The target was soluble KIT ligand, from Listeriaceae.

Target sequence: MNVTQKLYISQKECFDTIVSSAIYDVKNATGKTVQRHKLEGHKYQRTMSNGALATTKIVQVKPYELYQFETSSRVNTHTTTYTIKSTSETTCEVTYNELIETEKTLNKMNNIIVGFMFGFFRKKRVKNLLKSIELSVINESKKKQEKSAAKSEQ

Starting nanobody binder, numbered sequentially along the chain: QVQLQESGGGLVQAGGSLRLSCAASGRTLSDYVLGWFRQAPGTEREFVAAIDWSDGDTYYADSVKGRFTISIDKAKNTVYLQMNSLKPEDTAVYYCAAEGFGLGSGRTSYWGQGTQVTVSS

All structures and effects were computed rather than measured, with each outcome drawn from a comparison of predicted interfaces.

## Mutant 1

The CDR3 mutation p.Thr108His ranked better than the starting design. Threonine had only grazed target Arg46 and Met48, whereas histidine hydrogen-bonded to Arg46. The longer side chain's reach to this strand probably outweighed the packing lost at binder Phe37 and Phe101. This mutant became the running best.

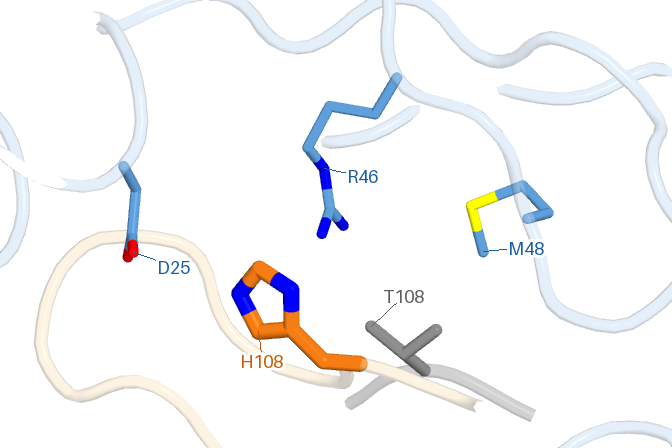
The site of p.Thr108His, with the old side chain in gray, the new one in orange and target Asp25, Arg46 and Met48 in blue. Throughout, dashed lines are the polar contacts of just the one model drawn; some don't hold up in repeat predictions, and the text doesn't count them.

## Mutant 2

Also in CDR3, p.Arg107Tyr left predicted binding about the same. Arginine had hydrogen-bonded to the backbone of target Val114. Tyrosine instead lay against target His78, Gly115 and Phe118, with its backbone bonded to Arg46. The exchange of contacts brought no net gain and was not kept.

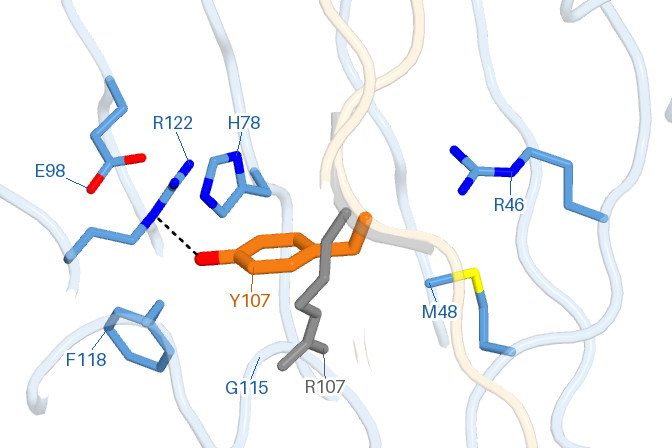
The site of p.Arg107Tyr, with target Arg46, His78, Gly115 and Phe118.

## Mutant 3

With p.Asp31Asn in CDR1, the design was about as likely to bind, by the model. Aspartate had made only glancing contact with target Arg125, and asparagine merely brushed Arg125 and Leu129. The negative charge apparently contributed little here, and the running best stood.

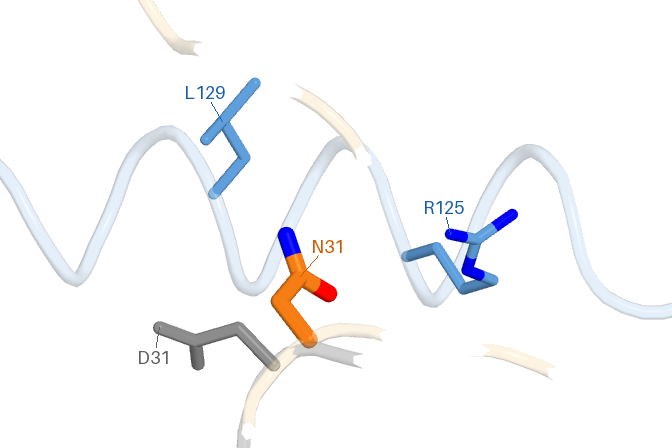
The site of p.Asp31Asn, with target Arg125 and Leu129.

## Mutant 4

The CDR1 mutation p.Thr28Asp ranked level with the running best. Neither residue had a steady contact with the target, so the added charge had no evident partner. Threonine was retained.

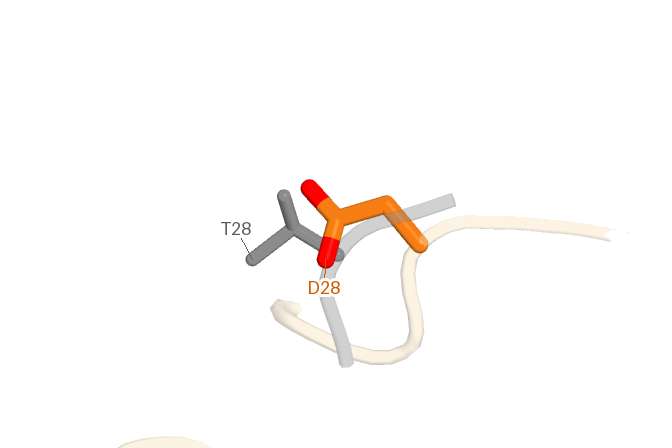
The site of p.Thr28Asp, with no target residue near enough to be drawn.

## Mutant 5

Together, p.Leu103Glu and p.His108Arg in CDR3 were predicted to impair binding. Leucine had packed against target Ser21, Leu129 and Ile133. Glutamate hydrogen-bonded to Ser21 but placed a charge against the two hydrophobic residues. Arginine replaced the hydrogen bond to target Arg46 with a salt bridge to Asp25, bringing its positive charge close to that of Arg46. Either mismatch could have caused the decline, and both mutations were dropped.

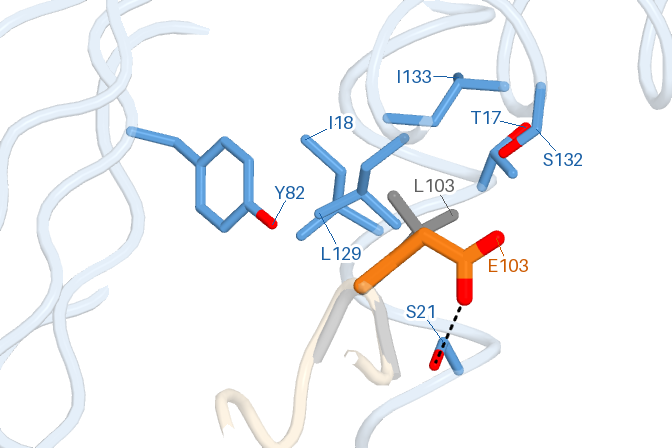
The site of p.Leu103Glu, with target Ser21, Tyr82, Leu129 and Ile133.

## Mutant 6

Combining p.Tyr59Met in CDR2 with p.Phe101Val and p.Gly106Glu in CDR3 made the design far less likely to bind, by the model. In the running best, Tyr59 rested on target Phe120, Phe101 rested on target Arg125 and Leu129, and Gly106 just reached target Phe69. The mutant could not be placed reliably on the target, so its contacts offered no explanation. It was discarded.

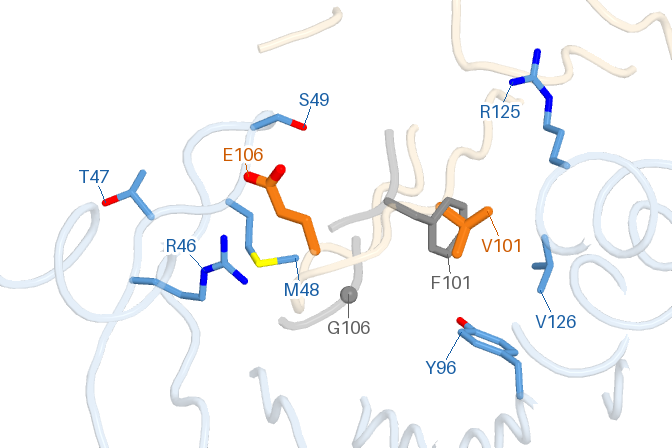
The sites of p.Phe101Val and p.Gly106Glu, with target Arg46, Met48, Tyr96, Arg125 and Val126.

## Mutant 7

The CDR3 pair p.Gly100Phe and p.Arg107Thr was predicted to improve binding. Phenylalanine, like glycine, scarcely met target Arg125. Threonine gave up arginine's bond to the target Val114 backbone, but packed against Phe116 and hydrogen-bonded to Arg122. Binder Glu99 and Ser109 also gained contacts with target Met117. A small neutral residue may have fitted well beside Arg122, but the mutations' contributions were not separated. Both were carried forward.

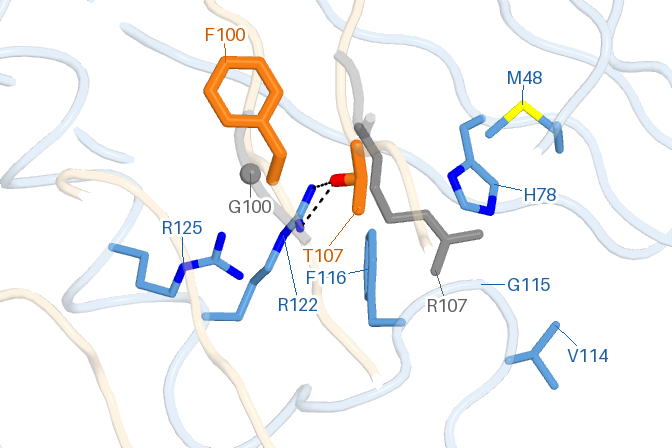
The sites of p.Gly100Phe and p.Arg107Thr, with target Val114, Phe116, Arg122 and Arg125.

## Mutant 8

Introducing p.Phe101Leu in CDR3 made the design more likely to bind, by the model. Phenylalanine had touched target Tyr96, Arg122, Arg125, Val126 and Leu129, while leucine kept only Val126 and Leu129. Nearby, binder Ser105 and Thr107 gained backbone hydrogen bonds to target Asp25 and Arg46, respectively. Leucine may have suited this hydrophobic helix face while letting the loop settle better. The mutant became the running best.

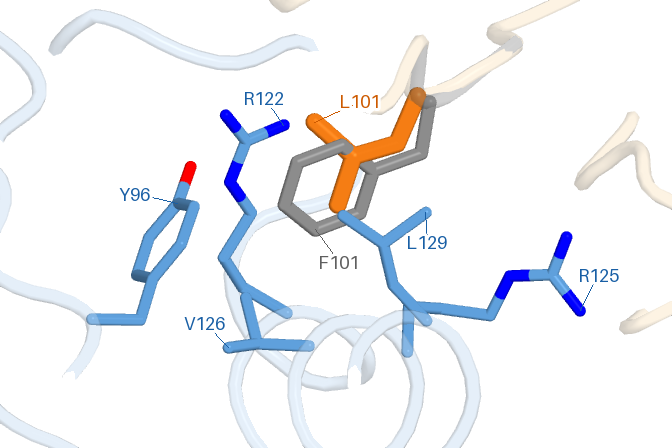
The site of p.Phe101Leu, with target Tyr96, Arg122, Arg125, Val126 and Leu129.

## Mutant 9

The CDR3 mutations p.Glu99Leu, p.Ser105His and p.Tyr110His together ranked far worse. Leucine packed against target Val114 and Phe118 but lacked glutamate's salt bridge to Arg122 and hydrogen bond to the Met117 backbone. His105 bonded to target Arg46, where serine had bonded to Asp25, and His110 lost tyrosine's contact with target Ser49. The binder also shifted on the target, plausibly because these anchors went at once. None of the mutations was kept.

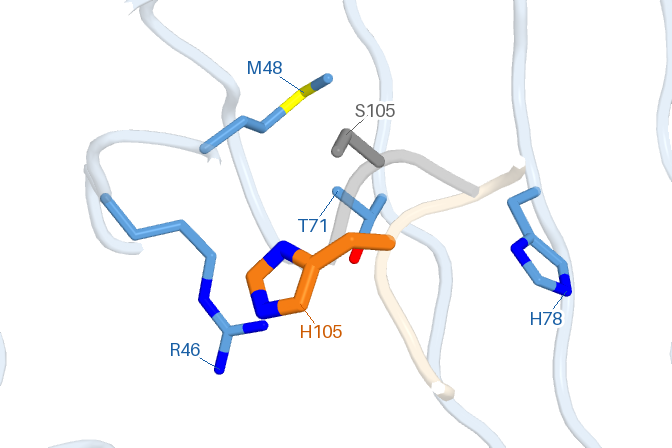
The site of p.Ser105His, with the old binder laid onto the new pose, and target Arg46, Met48, Thr71 and His78.

## Mutant 10

No clear change in binding was predicted for p.Thr107Tyr in CDR3. Tyrosine preserved threonine's hydrogen bonds to target Arg46 and Arg122, added one to Glu98, and packed against His78, Gly115 and Phe118. Meanwhile, binder Phe37 and Phe47 lost contact with target Phe118. As in mutant 2, the ring's extra contacts gave no advantage, and threonine stayed.

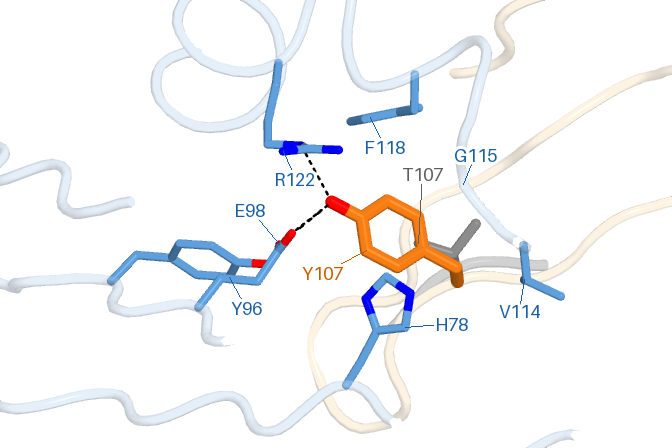
The site of p.Thr107Tyr, with target His78, Glu98, Gly115, Phe118 and Arg122.

## Mutant 11

The design carrying p.Thr58Leu in CDR2 and p.Gly106Thr in CDR3 ranked worse. Position 58 stayed at the fringe of target Phe121. Thr106 hydrogen-bonded to target Thr71 and packed against it and His78, where glycine had only skimmed Phe69. However, binder Glu99 lost its salt bridge to target Arg122, and binder Thr107 its backbone bond to target Arg46. A side chain at 106 may have disturbed the loop, although it was not tested alone. The running best was unchanged.

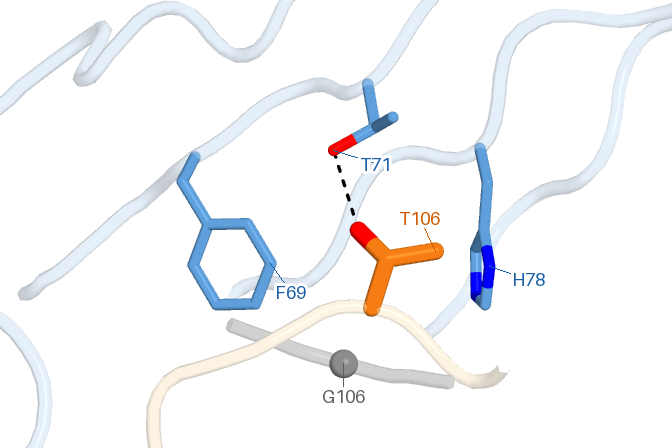
The site of p.Gly106Thr, with target Phe69, Thr71 and His78.

## Mutant 12

The combination of p.Tyr59Ile in CDR2 with p.Leu101Tyr and p.Leu103Tyr in CDR3 was less likely to bind, by the model. Ile59 added target Phe121 to the existing contact with Phe120. Tyr101 reached beyond leucine's partners to target Phe116 and Arg125, and Tyr103 gained hydrogen bonds to target Ser132 but stopped packing on Tyr82. Binder Glu99 and Thr107 both lost their polar links to target Arg122. The larger rings may have displaced the loop, and the set was rejected.

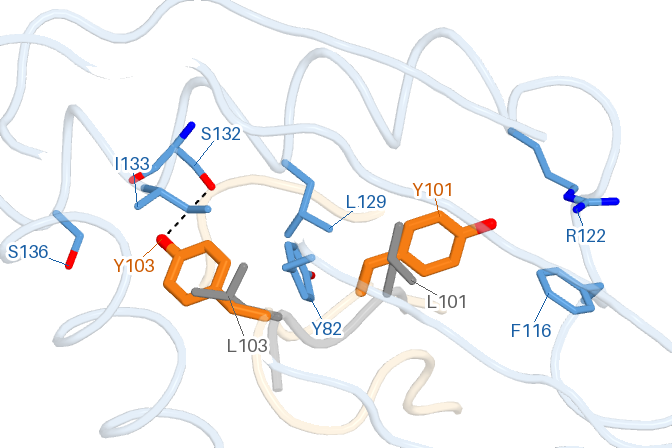
The sites of p.Leu101Tyr and p.Leu103Tyr, with target Tyr82, Phe116, Arg122, Leu129, Ser132 and Ile133.

## Mutant 13

Pairing p.Asp55Glu in CDR2 with p.Tyr110Gly in CDR3 was predicted to impair binding severely. Glutamate kept aspartate's salt bridge to target Lys124, but binder Asp52 lost its own. Glycine removed tyrosine's packing against target Ser49. The longer acid may have upset the arrangement around Lys124, or glycine may have loosened the base of CDR3. Neither was retained.

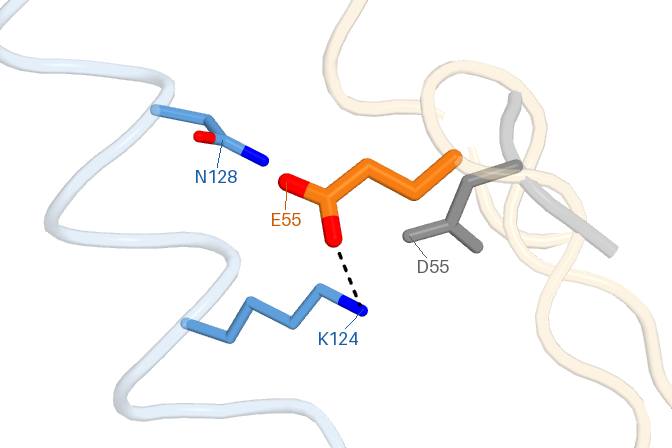
The site of p.Asp55Glu, with target Lys124 and Asn128.

## Mutant 14

On its own, p.Tyr59Met in CDR2 ranked about the same as the running best. Methionine covered target Phe120, as tyrosine had, and also Phe121, so a flexible hydrophobic chain seemed an adequate substitute. This pointed to the CDR3 mutations as the likelier problem in mutant 6, although the background had since changed. Tyrosine remained.

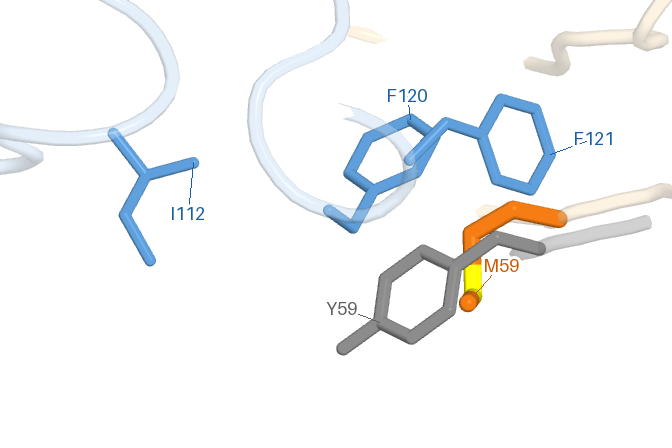
The site of p.Tyr59Met, with target Ile112, Phe120 and Phe121.

## Mutant 15

In CDR3, p.Gly104Ala, p.His108Tyr and p.Ser109Ala were jointly predicted to improve binding. Ala104 packed against target Ser21 and Ala22, replacing glycine's backbone hydrogen bonds to Ser21 and Tyr67. Tyr108 kept histidine's contacts with target Arg46 and extended over Met48 and Thr71, while Ala109 stayed against target Met117. The added packing apparently outweighed the lost hydrogen bonds, including those from binder Ser105 to target Asp25, though no single mutation could be credited. This mutant became the running best.

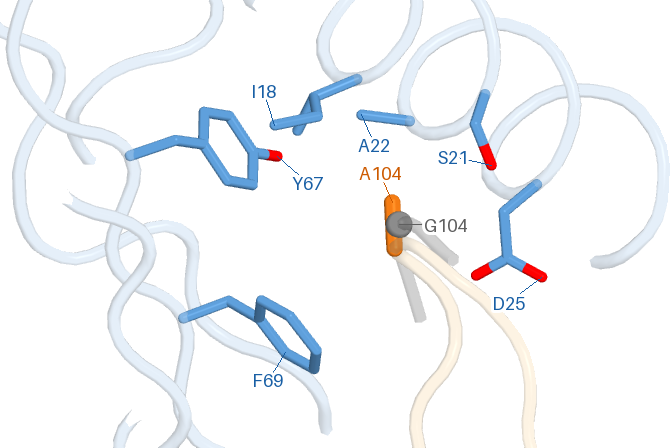
The site of p.Gly104Ala, with target Ser21, Ala22, Asp25 and Tyr67.

## Mutant 16

With p.Val33Phe in CDR1 and p.Ala98Pro and p.Gly102Ser in CDR3, the design ranked far worse. Phe33 found only the partners valine already had, target Phe118, Phe121 and Arg125. Pro98 lost alanine's faint contact with target Met117 and Phe118. Ser102 hydrogen-bonded to target Asp25, whereas glycine had sat near Tyr82 and Leu129. The binder shifted, and its Phe47 and Ala50 came off target Phe120. Added bulk or an altered loop backbone may have been responsible, and the mutations were dropped.

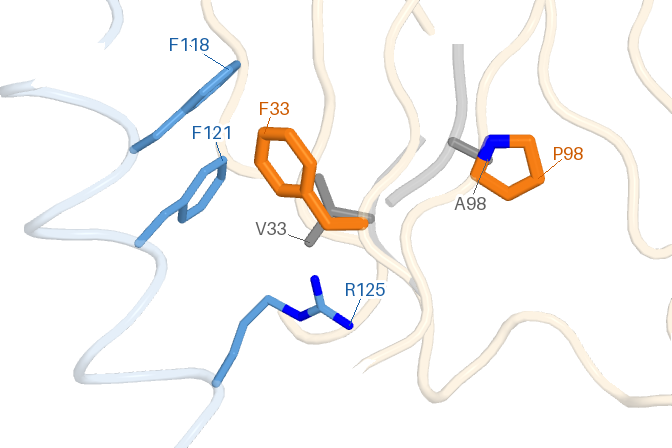
The sites of p.Val33Phe and p.Ala98Pro, with target Phe118, Phe121 and Arg125.

## Final design and target preferences

Mutant 15 was the best overall and ranked far better than the start, with a confidently predicted interface. It carried p.Gly100Phe, p.Phe101Leu, p.Gly104Ala, p.Arg107Thr, p.Thr108Tyr and p.Ser109Ala, all in CDR3.

Final sequence: QVQLQESGGGLVQAGGSLRLSCAASGRTLSDYVLGWFRQAPGTEREFVAAIDWSDGDTYYADSVKGRFTISIDKAKNTVYLQMNSLKPEDTAVYYCAAEFLGLASGTYAYWGQGTQVTVSS

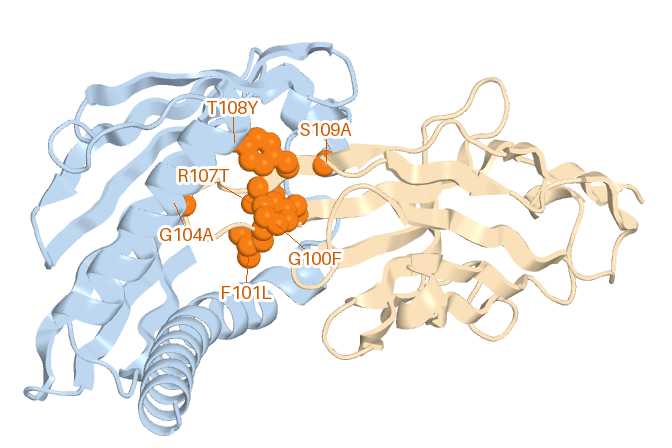
The final complex, with the target in pale blue, the binder in pale orange and side chains that differ from the start as orange spheres.

The predictions favored hydrophobic side chains of moderate size against the target's helices: binder Leu101 on Val126 and Leu129, Leu103 among Ile18, Tyr82, Leu129 and Ile133, and Ala104 on Ser21 and Ala22. At binder position 108, they favored a ring able to hydrogen-bond to target Arg46. The target's hydrophobic stretch of Met117, Phe118, Phe120 and Phe121 was covered by binder Val33, Phe37, Phe47, Ala50, Tyr59, Ala109 and Trp111. Its basic residues were met by acids, with binder Asp52, Asp55 and Asp57 at Lys124, and binder Glu99 at Arg122 and Arg125. Binder position 107 accepted threonine or tyrosine, both of which bonded to target Arg122.

The predictions disfavored designs with a charge or a large ring at binder position 103, a positive charge beside target Arg46, or replacements of binder Glu99, Gly102, Gly106 or Tyr110. These cautions came from combined mutations and remained tentative. Extra contacts alone did not improve predicted binding, and the design tended to fare worse when they came at the cost of the polar links to target Arg122 or Lys124.